Interviewer: The target is a PE family protein from Micromonospora, possibly a single domain of it: MTEQSVLANLGQFEWDSTESVSYEVAIEAVSQAVAAITPLIATARQQDNDAAVAELINLRKQCIAARNELRPTDHQAIADATQHYRNLAEQLGRRAA

The starting antibody Fv is: VH: QVQLVQSGAEVKKPGASVKVSCKASGYTFTNHNINWMRQAPGQGLEWMGWINPDSGATTYADKFQGRVTFTLDTSISTAYMELSRLRSDDTAVYYCARQVFPGIAFFDYWGQGTLVTVSS VL: DVVMTQSPLSLPVTLGQPASISCRSSQSFLYGNGNSYIHWYLQKPGQSPQLLIYLVWALYSGVPDRFSGSGSGTDFTLKISRVEAEDVGVYYCMQYQKEPATFGQGTKLEIK

Predicted structure:
Amino acid sequence: MTEQSVLANLGQFEWDSTESVSYEVAIEAVSQAVAAITPLIATARQQDNDAAVAELINLRKQCIAARNELRPTDHQAIADATQHYRNLAEQLGRRAA
Amino acid sequence: QVQLVQSGAEVKKPGASVKVSCKASGYTFTNHNINWMRQAPGQGLEWMGWINPDSGATTYADKFQGRVTFTLDTSISTAYMELSRLRSDDTAVYYCARQVFPGIAFFDYWGQGTLVTVSS
Amino acid sequence: DVVMTQSPLSLPVTLGQPASISCRSSQSFLYGNGNSYIHWYLQKPGQSPQLLIYLVWALYSGVPDRFSGSGSGTDFTLKISRVEAEDVGVYYCMQYQKEPATFGQGTKLEIK
Repeated sequence: MTEQSVLANLGQFEWDSTESVSYEVAIEAVSQAVAAITPLIATARQQDNDAAVAELINLRKQCIAARNELRPTDHQAIADATQHYRNLAEQLGRRAA
Repeated sequence: QVQLVQSGAEVKKPGASVKVSCKASGYTFTNHNINWMRQAPGQGLEWMGWINPDSGATTYADKFQGRVTFTLDTSISTAYMELSRLRSDDTAVYYCARQVFPGIAFFDYWGQGTLVTVSS
Repeated sequence: DVVMTQSPLSLPVTLGQPASISCRSSQSFLYGNGNSYIHWYLQKPGQSPQLLIYLVWALYSGVPDRFSGSGSGTDFTLKISRVEAEDVGVYYCMQYQKEPATFGQGTKLEIK
């Protein structure tokens, strides 16, 4: 196997910029949902709504875990996460308003 | 400890009405919508609507519009569901359930259920 | 109304083995509010339903992490990595992306 042949194979896997862009879009969608949760926790605490505080903290923790588990090569999970967390962030943003 | 305690089983004739109570405890009653579901014997769950205990606002599933009324007595943290002009196919277990978030309807605590039997 | 179709309707499983339950909606909710509002409940024999998973993926507080949810569009899945005796009962998916809220017909999980 020539050195150029090995580099071509590695370069193909390392140079999938479409895959990298899609991954970063999904990561940003989850991050926006996480950021939207924080003011809702503050509001729920101000209202002494312990149930909402507990579940918002739980939701945020699970969003962070999902972001950490997302892999650039799992294209279905990326598409699912992008759509899901954009909708979630929008809904959470309206509640904070 | 959060708890939703419903009134006891009822036997009704067709054409009558039934009023089921749901007493909440262990949380601030006005912070959470109360949703009502029913489950006919051996069947799945059916959503009937919700009431907001803070504002009194209601939503009824179209199937029940005109026959069901949700009311409150906030002084005793109690929600009520009244279903009128009962038919035999209204025989079911009726549940109240607490909605966790105002804008996202999922239910973390459910009442124990109230069997309503409608028979001639 | 959105019809939620569960499969299988009956699911006998050996203790310690994985289980998978499918839920399919009659409409795709790719656009607008509520697209990700799929939730899962377990109704154990003789009990009221209890919340397992909300918003497709999120485990309710206190639910064991052997439960997981996934899906998008019209196809949603609940998985149990290792079935335990306490998992017996009827599993329901629910959507409230469009009124009226609707439930799947249920999947009865039993230990064989």

Where is the site?

Designer: It is mostly helical, spanning Leu40 to Cys63 and Gln83 to Ala96, with Asp48 and Asn49 in a loop. Target residues have no prefix; H: and L: mark the antibody's heavy and light chains, each numbered sequentially. All structures and outcomes here are computed, with no experiment behind them.

Interviewer: The first round is H:H32S + H:F101D, in CDR-H1 and CDR-H3. What happens?

Designer: The pair underperforms in silico. Neither the start nor this variant has a reliable placement on the target, so contacts cannot say why. The start remains the baseline, the best design so far.

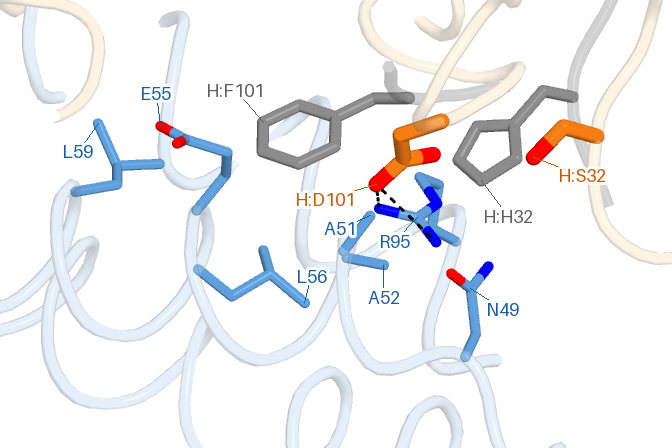
H:H32S + H:F101D, with old side chains gray, new ones orange and target residues blue, including Asn49, Glu55 and Arg95. Throughout, dashed lines are the polar contacts of just the one model drawn; a bond that most other predictions lack is treated as absent in the text.

Interviewer: What about H:R98Y, in CDR-H3?

Designer: The calculation is indifferent. Trading a positive charge for an aromatic ring leaves the placement uncertain, and the baseline stays.

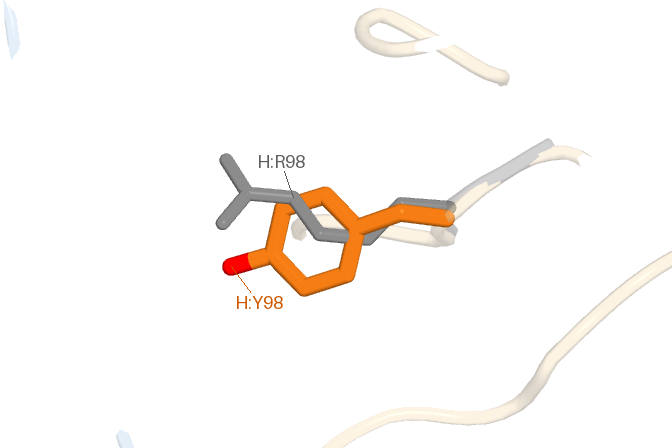
H:R98Y, with the old binder overlaid on the new pose and no target residue close enough to draw.

Interviewer: And L:S36L, in CDR-L1?

Designer: The modelled interaction gets much stronger. The antibody now has a defined pose, with L:Leu36 resting against Asn87, Leu88 and Gln91. Leucine probably offers this helix a nonpolar surface that the small, polar serine cannot. This becomes the baseline.

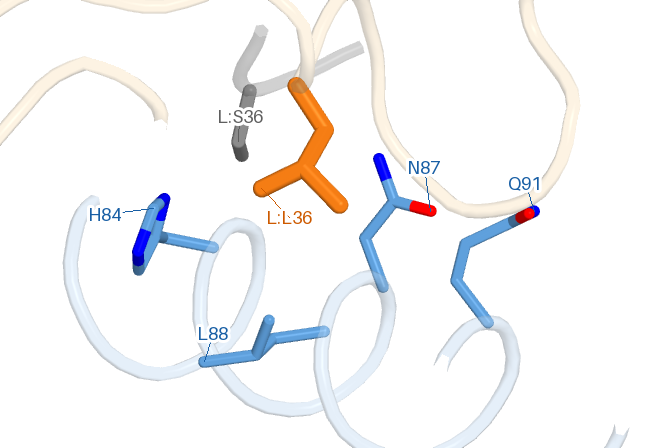
L:S36L beside target His84, Asn87, Leu88 and Gln91.

Interviewer: How does L:A58L, in CDR-L2, fare?

Designer: It is heavily disfavored by the calculation and is dropped. Alanine only grazes Leu59 and Gln62, and with leucine the pose becomes unreliable. There may be too little room for a larger side chain.

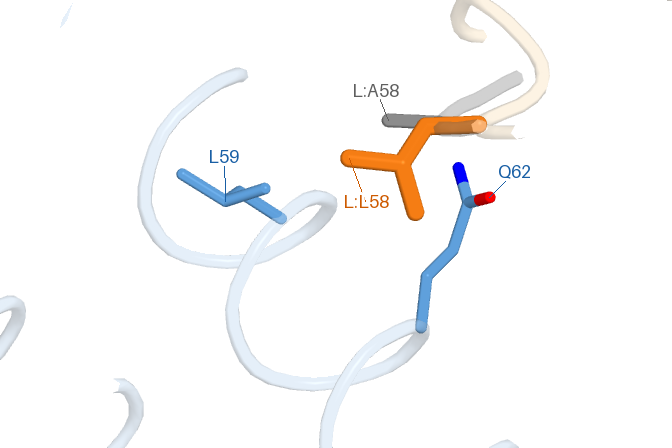
L:A58L beside target Leu59 and Gln62.

Interviewer: What comes of L:N35I + L:Y54P?

Designer: They underperform badly in silico, so neither is kept. L:Asn35 in CDR-L1 merely brushes Asn87, while the framework residue L:Tyr54 hydrogen-bonds to both the backbone and side chain of Glu55. The variant has no dependable pose. Proline cannot replace those bonds, a plausible cause, though the two substitutions are not separated.

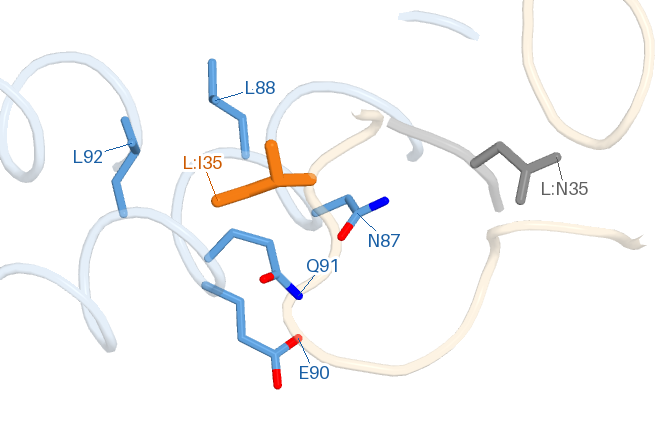
L:N35I, overlaid on the earlier pose, near target Asn87, Leu88 and Gln91.

Interviewer: And L:L36I + L:Y37W, both in CDR-L1?

Designer: The modelled interaction weakens, and the baseline holds. Isoleucine touches the same three residues as leucine. L:Tyr37 hydrogen-bonds to Gln91 and Arg95; tryptophan keeps the first bond but only leans on Arg95. The missing hydroxyl or isoleucine's different branching could be responsible. A new bond from H:Asn31 to the Asp48 backbone apparently does not compensate.

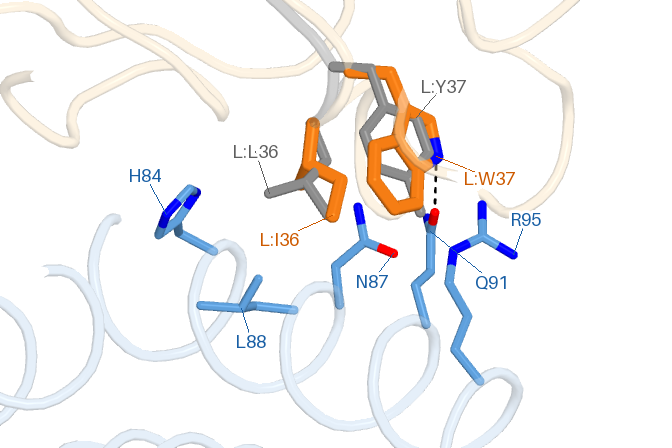
L:L36I + L:Y37W beside target Asn87, Leu88, Gln91 and Arg95.

Interviewer: What does L:Y31K do in that loop?

Designer: The calculation disfavors it, so it is set aside. Tyrosine lies against Glu90, whereas lysine finds no lasting partner, despite a charge that might seem to suit glutamate. L:Leu36 also loses its contact with Gln91, suggesting a disturbance along the loop.

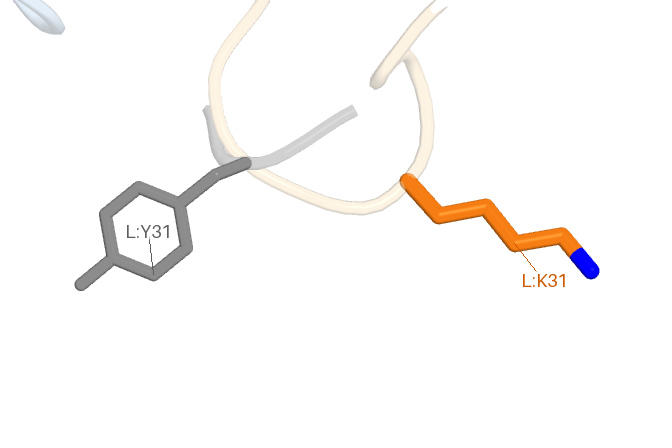
L:Y31K, with the old binder overlaid on the new pose and no target residue within drawing range.

Interviewer: The next round is H:G103V + L:Y31D. How does it compare?

Designer: It outperforms the baseline in silico and replaces it. In CDR-H3, glycine's backbone hydrogen bond to Arg95 gives way to valine packing against that residue. L:Asp31 exchanges tyrosine's Glu90 contact for a hydrogen bond to Gln91, whose amide can donate to a carboxylate. H:Asn31 also gains bonds to Asp48 and Asn49. Neither substitution can be credited alone.

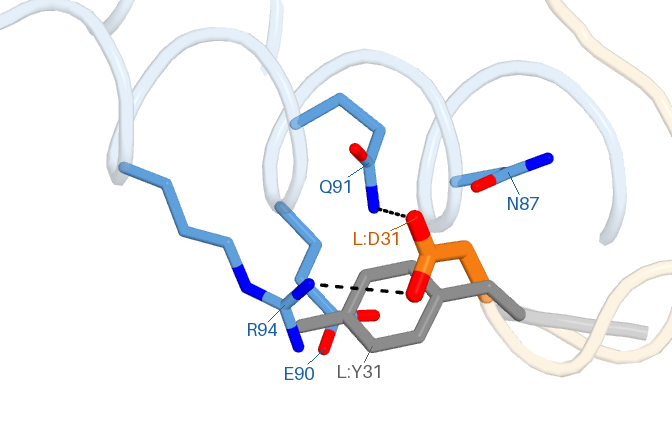
L:Y31D near target Asn87, Glu90, Gln91 and Arg94.

Interviewer: Then H:I104L + L:D31Y?

Designer: This pair is favored by the calculation and carried forward. H:Ile104 sits against Arg95, but leucine reaches Glu55 and Leu56. Nearby, H:Val100 gains contacts with Asn49 and Ala51, and H:Phe101 with Ala44, while CDR-H1 lets go of Asn49. The restored L:Tyr31 gives up the Gln91 bond and has no consistent contact. I suspect CDR-H3 is better seated, though the substitutions come together.

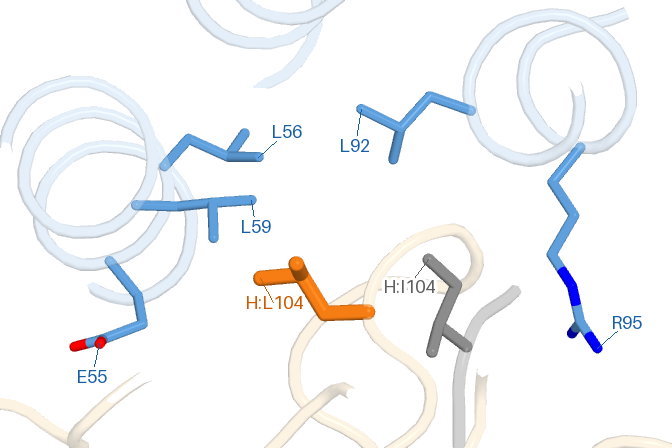
H:I104L among target Glu55, Leu56, Leu59, Leu92 and Arg95.

Interviewer: What about H:L104Y?

Designer: The modelled interaction gets far weaker, so leucine stays. Tyrosine leaves Glu55 and Leu56 for Arg95, and neighboring loop residues lose their contacts with Leu40, Ala44 and Asn49, although other contacts form. The ring is probably too bulky for the spot leucine occupies.

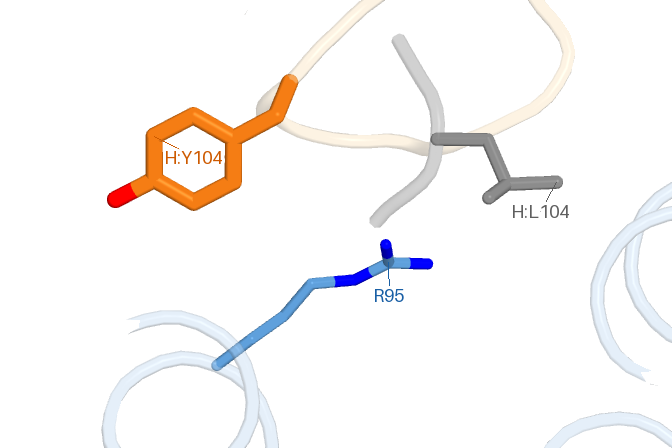
H:L104Y beside target Arg95, with the old binder overlaid on the new pose.

Interviewer: And H:F101M + L:Y37K?

Designer: The calculation strongly disfavors them, and both are discarded. H:Phe101 lies against Ala44, Ala52 and Leu56, while methionine meets Asp80, Ala81, His84 and Tyr85 in a different pose. Lysine loses tyrosine's hold on Gln91 and Arg95. Repulsion from Arg95 is possible, but with the whole antibody shifted, the cause is unclear.

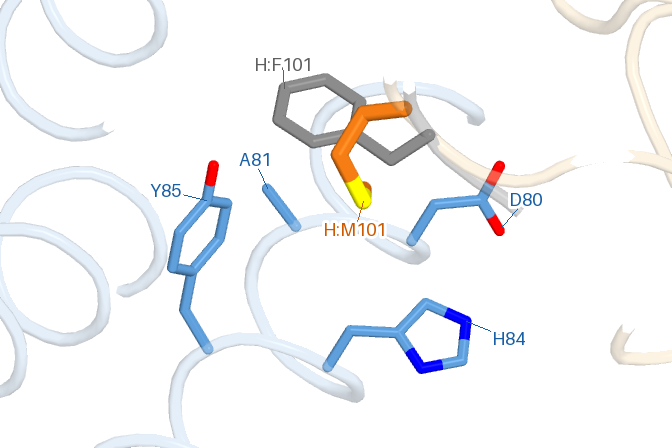
H:F101M near target Asp80, Ala81, His84 and Tyr85, with the old binder overlaid on the new pose.

Interviewer: How about L:N33Y + L:L59P, in CDR-L1 and CDR-L2?

Designer: They underperform by a wide margin in silico, leaving the baseline unchanged. L:Asn33 hydrogen-bonds to Gln91 and Arg94; tyrosine instead rests on Arg86 and Asn87. The L:Leu59 backbone bonds to Asn58 and Gln62, and proline, which lacks an amide hydrogen, keeps only the Asn58 bond while touching Gln62. L:Tyr54 also loses target Leu59, and L:Ser61 loses Asn58. Either substitution could be costly.

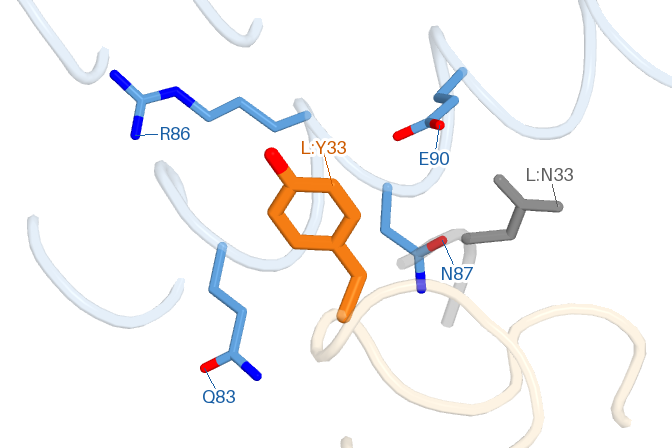
L:N33Y near target Arg86, Asn87 and Glu90, with the old binder overlaid on the new pose.

Interviewer: What follows from H:N31K + L:W57F?

Designer: The prediction is about level, and neither is adopted. In CDR-H1, lysine replaces a hydrogen bond to the Gln47 backbone with a glancing touch. In CDR-L2, L:Trp57 covers Leu59, Gln62, Cys63, His84 and Tyr85 and hydrogen-bonds to His84; phenylalanine covers His84, Tyr85 and Leu88.

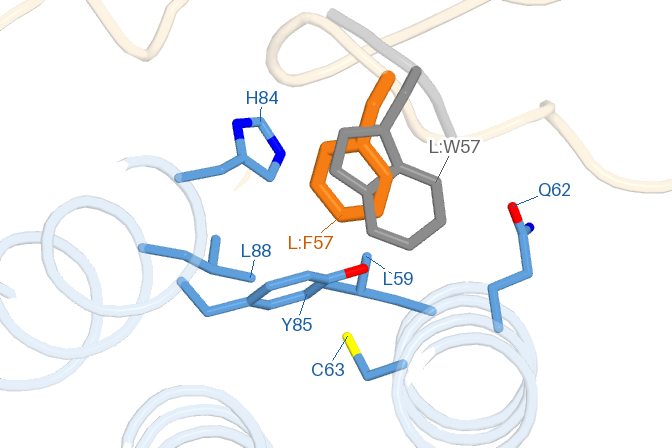
L:W57F among target Leu59, His84, Tyr85 and Leu88.

Interviewer: And L:W57F alone?

Designer: The modelled interaction is essentially unchanged, and tryptophan stays. Phenylalanine contacts Leu59, His84, Tyr85 and Leu88. The His84 hydrogen bond disappears, as does the one from L:Ser61 to Asn58, which suggests that an aromatic ring in this patch matters more than those bonds.

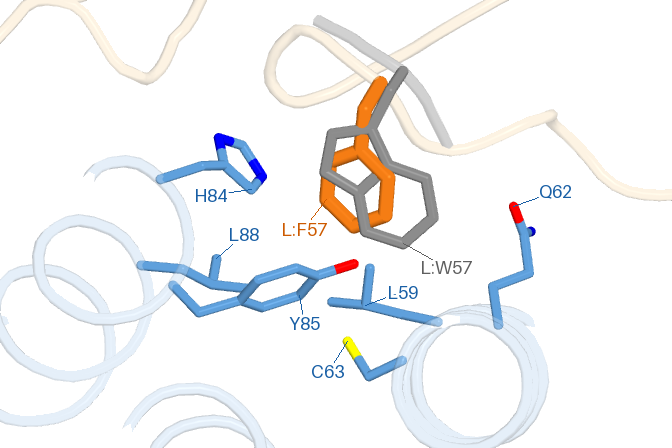
L:W57F beside target Leu59, Gln62, Cys63, His84 and Tyr85.

Interviewer: What does H:F101S do?

Designer: It outperforms in silico and becomes the baseline. Serine gives up phenylalanine's packing against Ala44, Ala52 and Leu56 and only skims Asn49 and Ala52. The H:Pro102 backbone gains a hydrogen bond to Arg95, while L:Asn33 loses its bond to Arg94. A smaller residue may let the loop settle, but the contacts do not fully explain the gain.

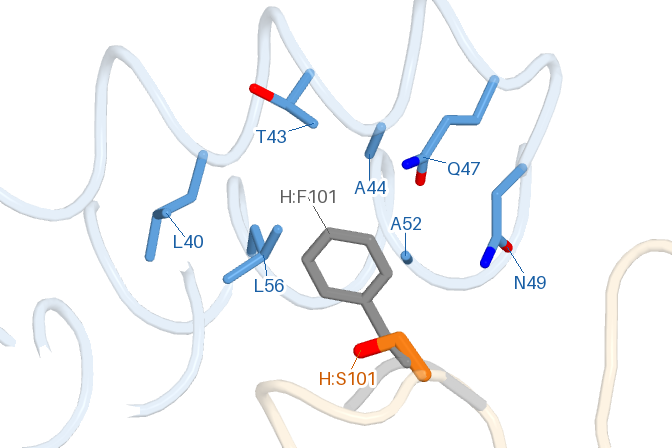
H:F101S near target Ala44, Asn49, Ala52 and Leu56.

Interviewer: And H:Q99L + L:Y37Q?

Designer: That round is disfavored by the calculation and is not kept. Neither residue at H:99, in CDR-H3, has a persistent target contact. L:Tyr37 presses against Arg95, whereas glutamine scarcely reaches it or Gln91, and the L:Tyr96 backbone loses its Arg95 bond. L:Leu55 and L:Trp57 gain contact with target Leu59. A looser hold on Arg95 may be the cost, though H:Q99L could act indirectly.

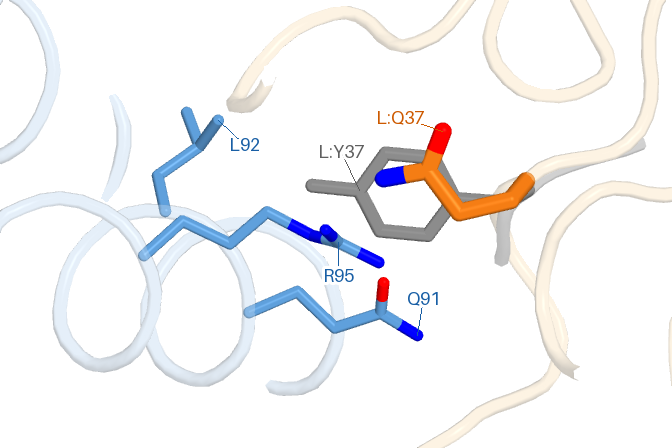
L:Y37Q beside target Gln91, Leu92 and Arg95.

Interviewer: Which design ranks highest overall?

Designer: The one carrying H:F101S + H:G103V + H:I104L + L:S36L, which far outperforms the start in silico and has a confidently predicted interface: VH: QVQLVQSGAEVKKPGASVKVSCKASGYTFTNHNINWMRQAPGQGLEWMGWINPDSGATTYADKFQGRVTFTLDTSISTAYMELSRLRSDDTAVYYCARQVSPVLAFFDYWGQGTLVTVSS VL: DVVMTQSPLSLPVTLGQPASISCRSSQSFLYGNGNLYIHWYLQKPGQSPQLLIYLVWALYSGVPDRFSGSGSGTDFTLKISRVEAEDVGVYYCMQYQKEPATFGQGTKLEIK

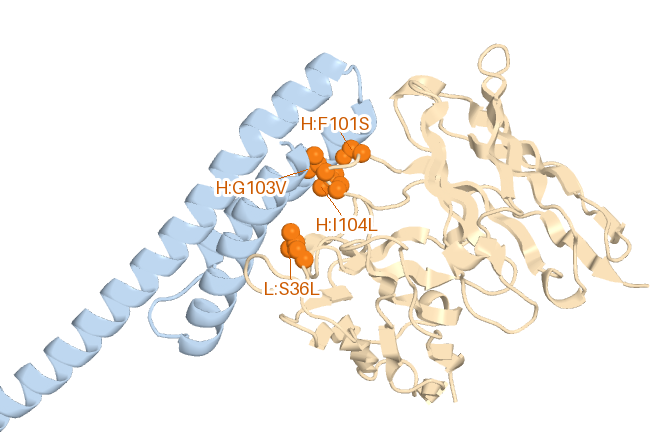
The whole final complex, with the target pale blue, the binder pale orange and side chains that differ from the start as orange spheres.

Interviewer: So what does this target want from a binder?

Designer: The predictions favor leucine at L:36 against Leu88 and Gln91, and leucine at H:104 against Glu55 and Leu56. They prefer serine to phenylalanine at H:101, and accept tryptophan or phenylalanine at L:57, beside His84 and Tyr85. Valine at H:103 is supported only as part of a pair.

Polar contacts surround that packing. L:Tyr54 and L:Ser61 hydrogen-bond to Glu55, the L:Leu59 backbone to Asn58 and Gln62, and L:Gly34 and L:Gln97 to Gln91. H:Asn31 and H:Val100 hold the stretch from Gln47 to Asn49. Arg95 meets the L:Tyr37 side chain and the backbones of H:Pro102 and L:Tyr96.

The calculation disfavors leucine at L:58, tyrosine at H:104 and lysine at L:31. On the less direct evidence of paired substitutions, it also favors keeping tyrosine at L:37 and avoiding proline at L:54 and L:59.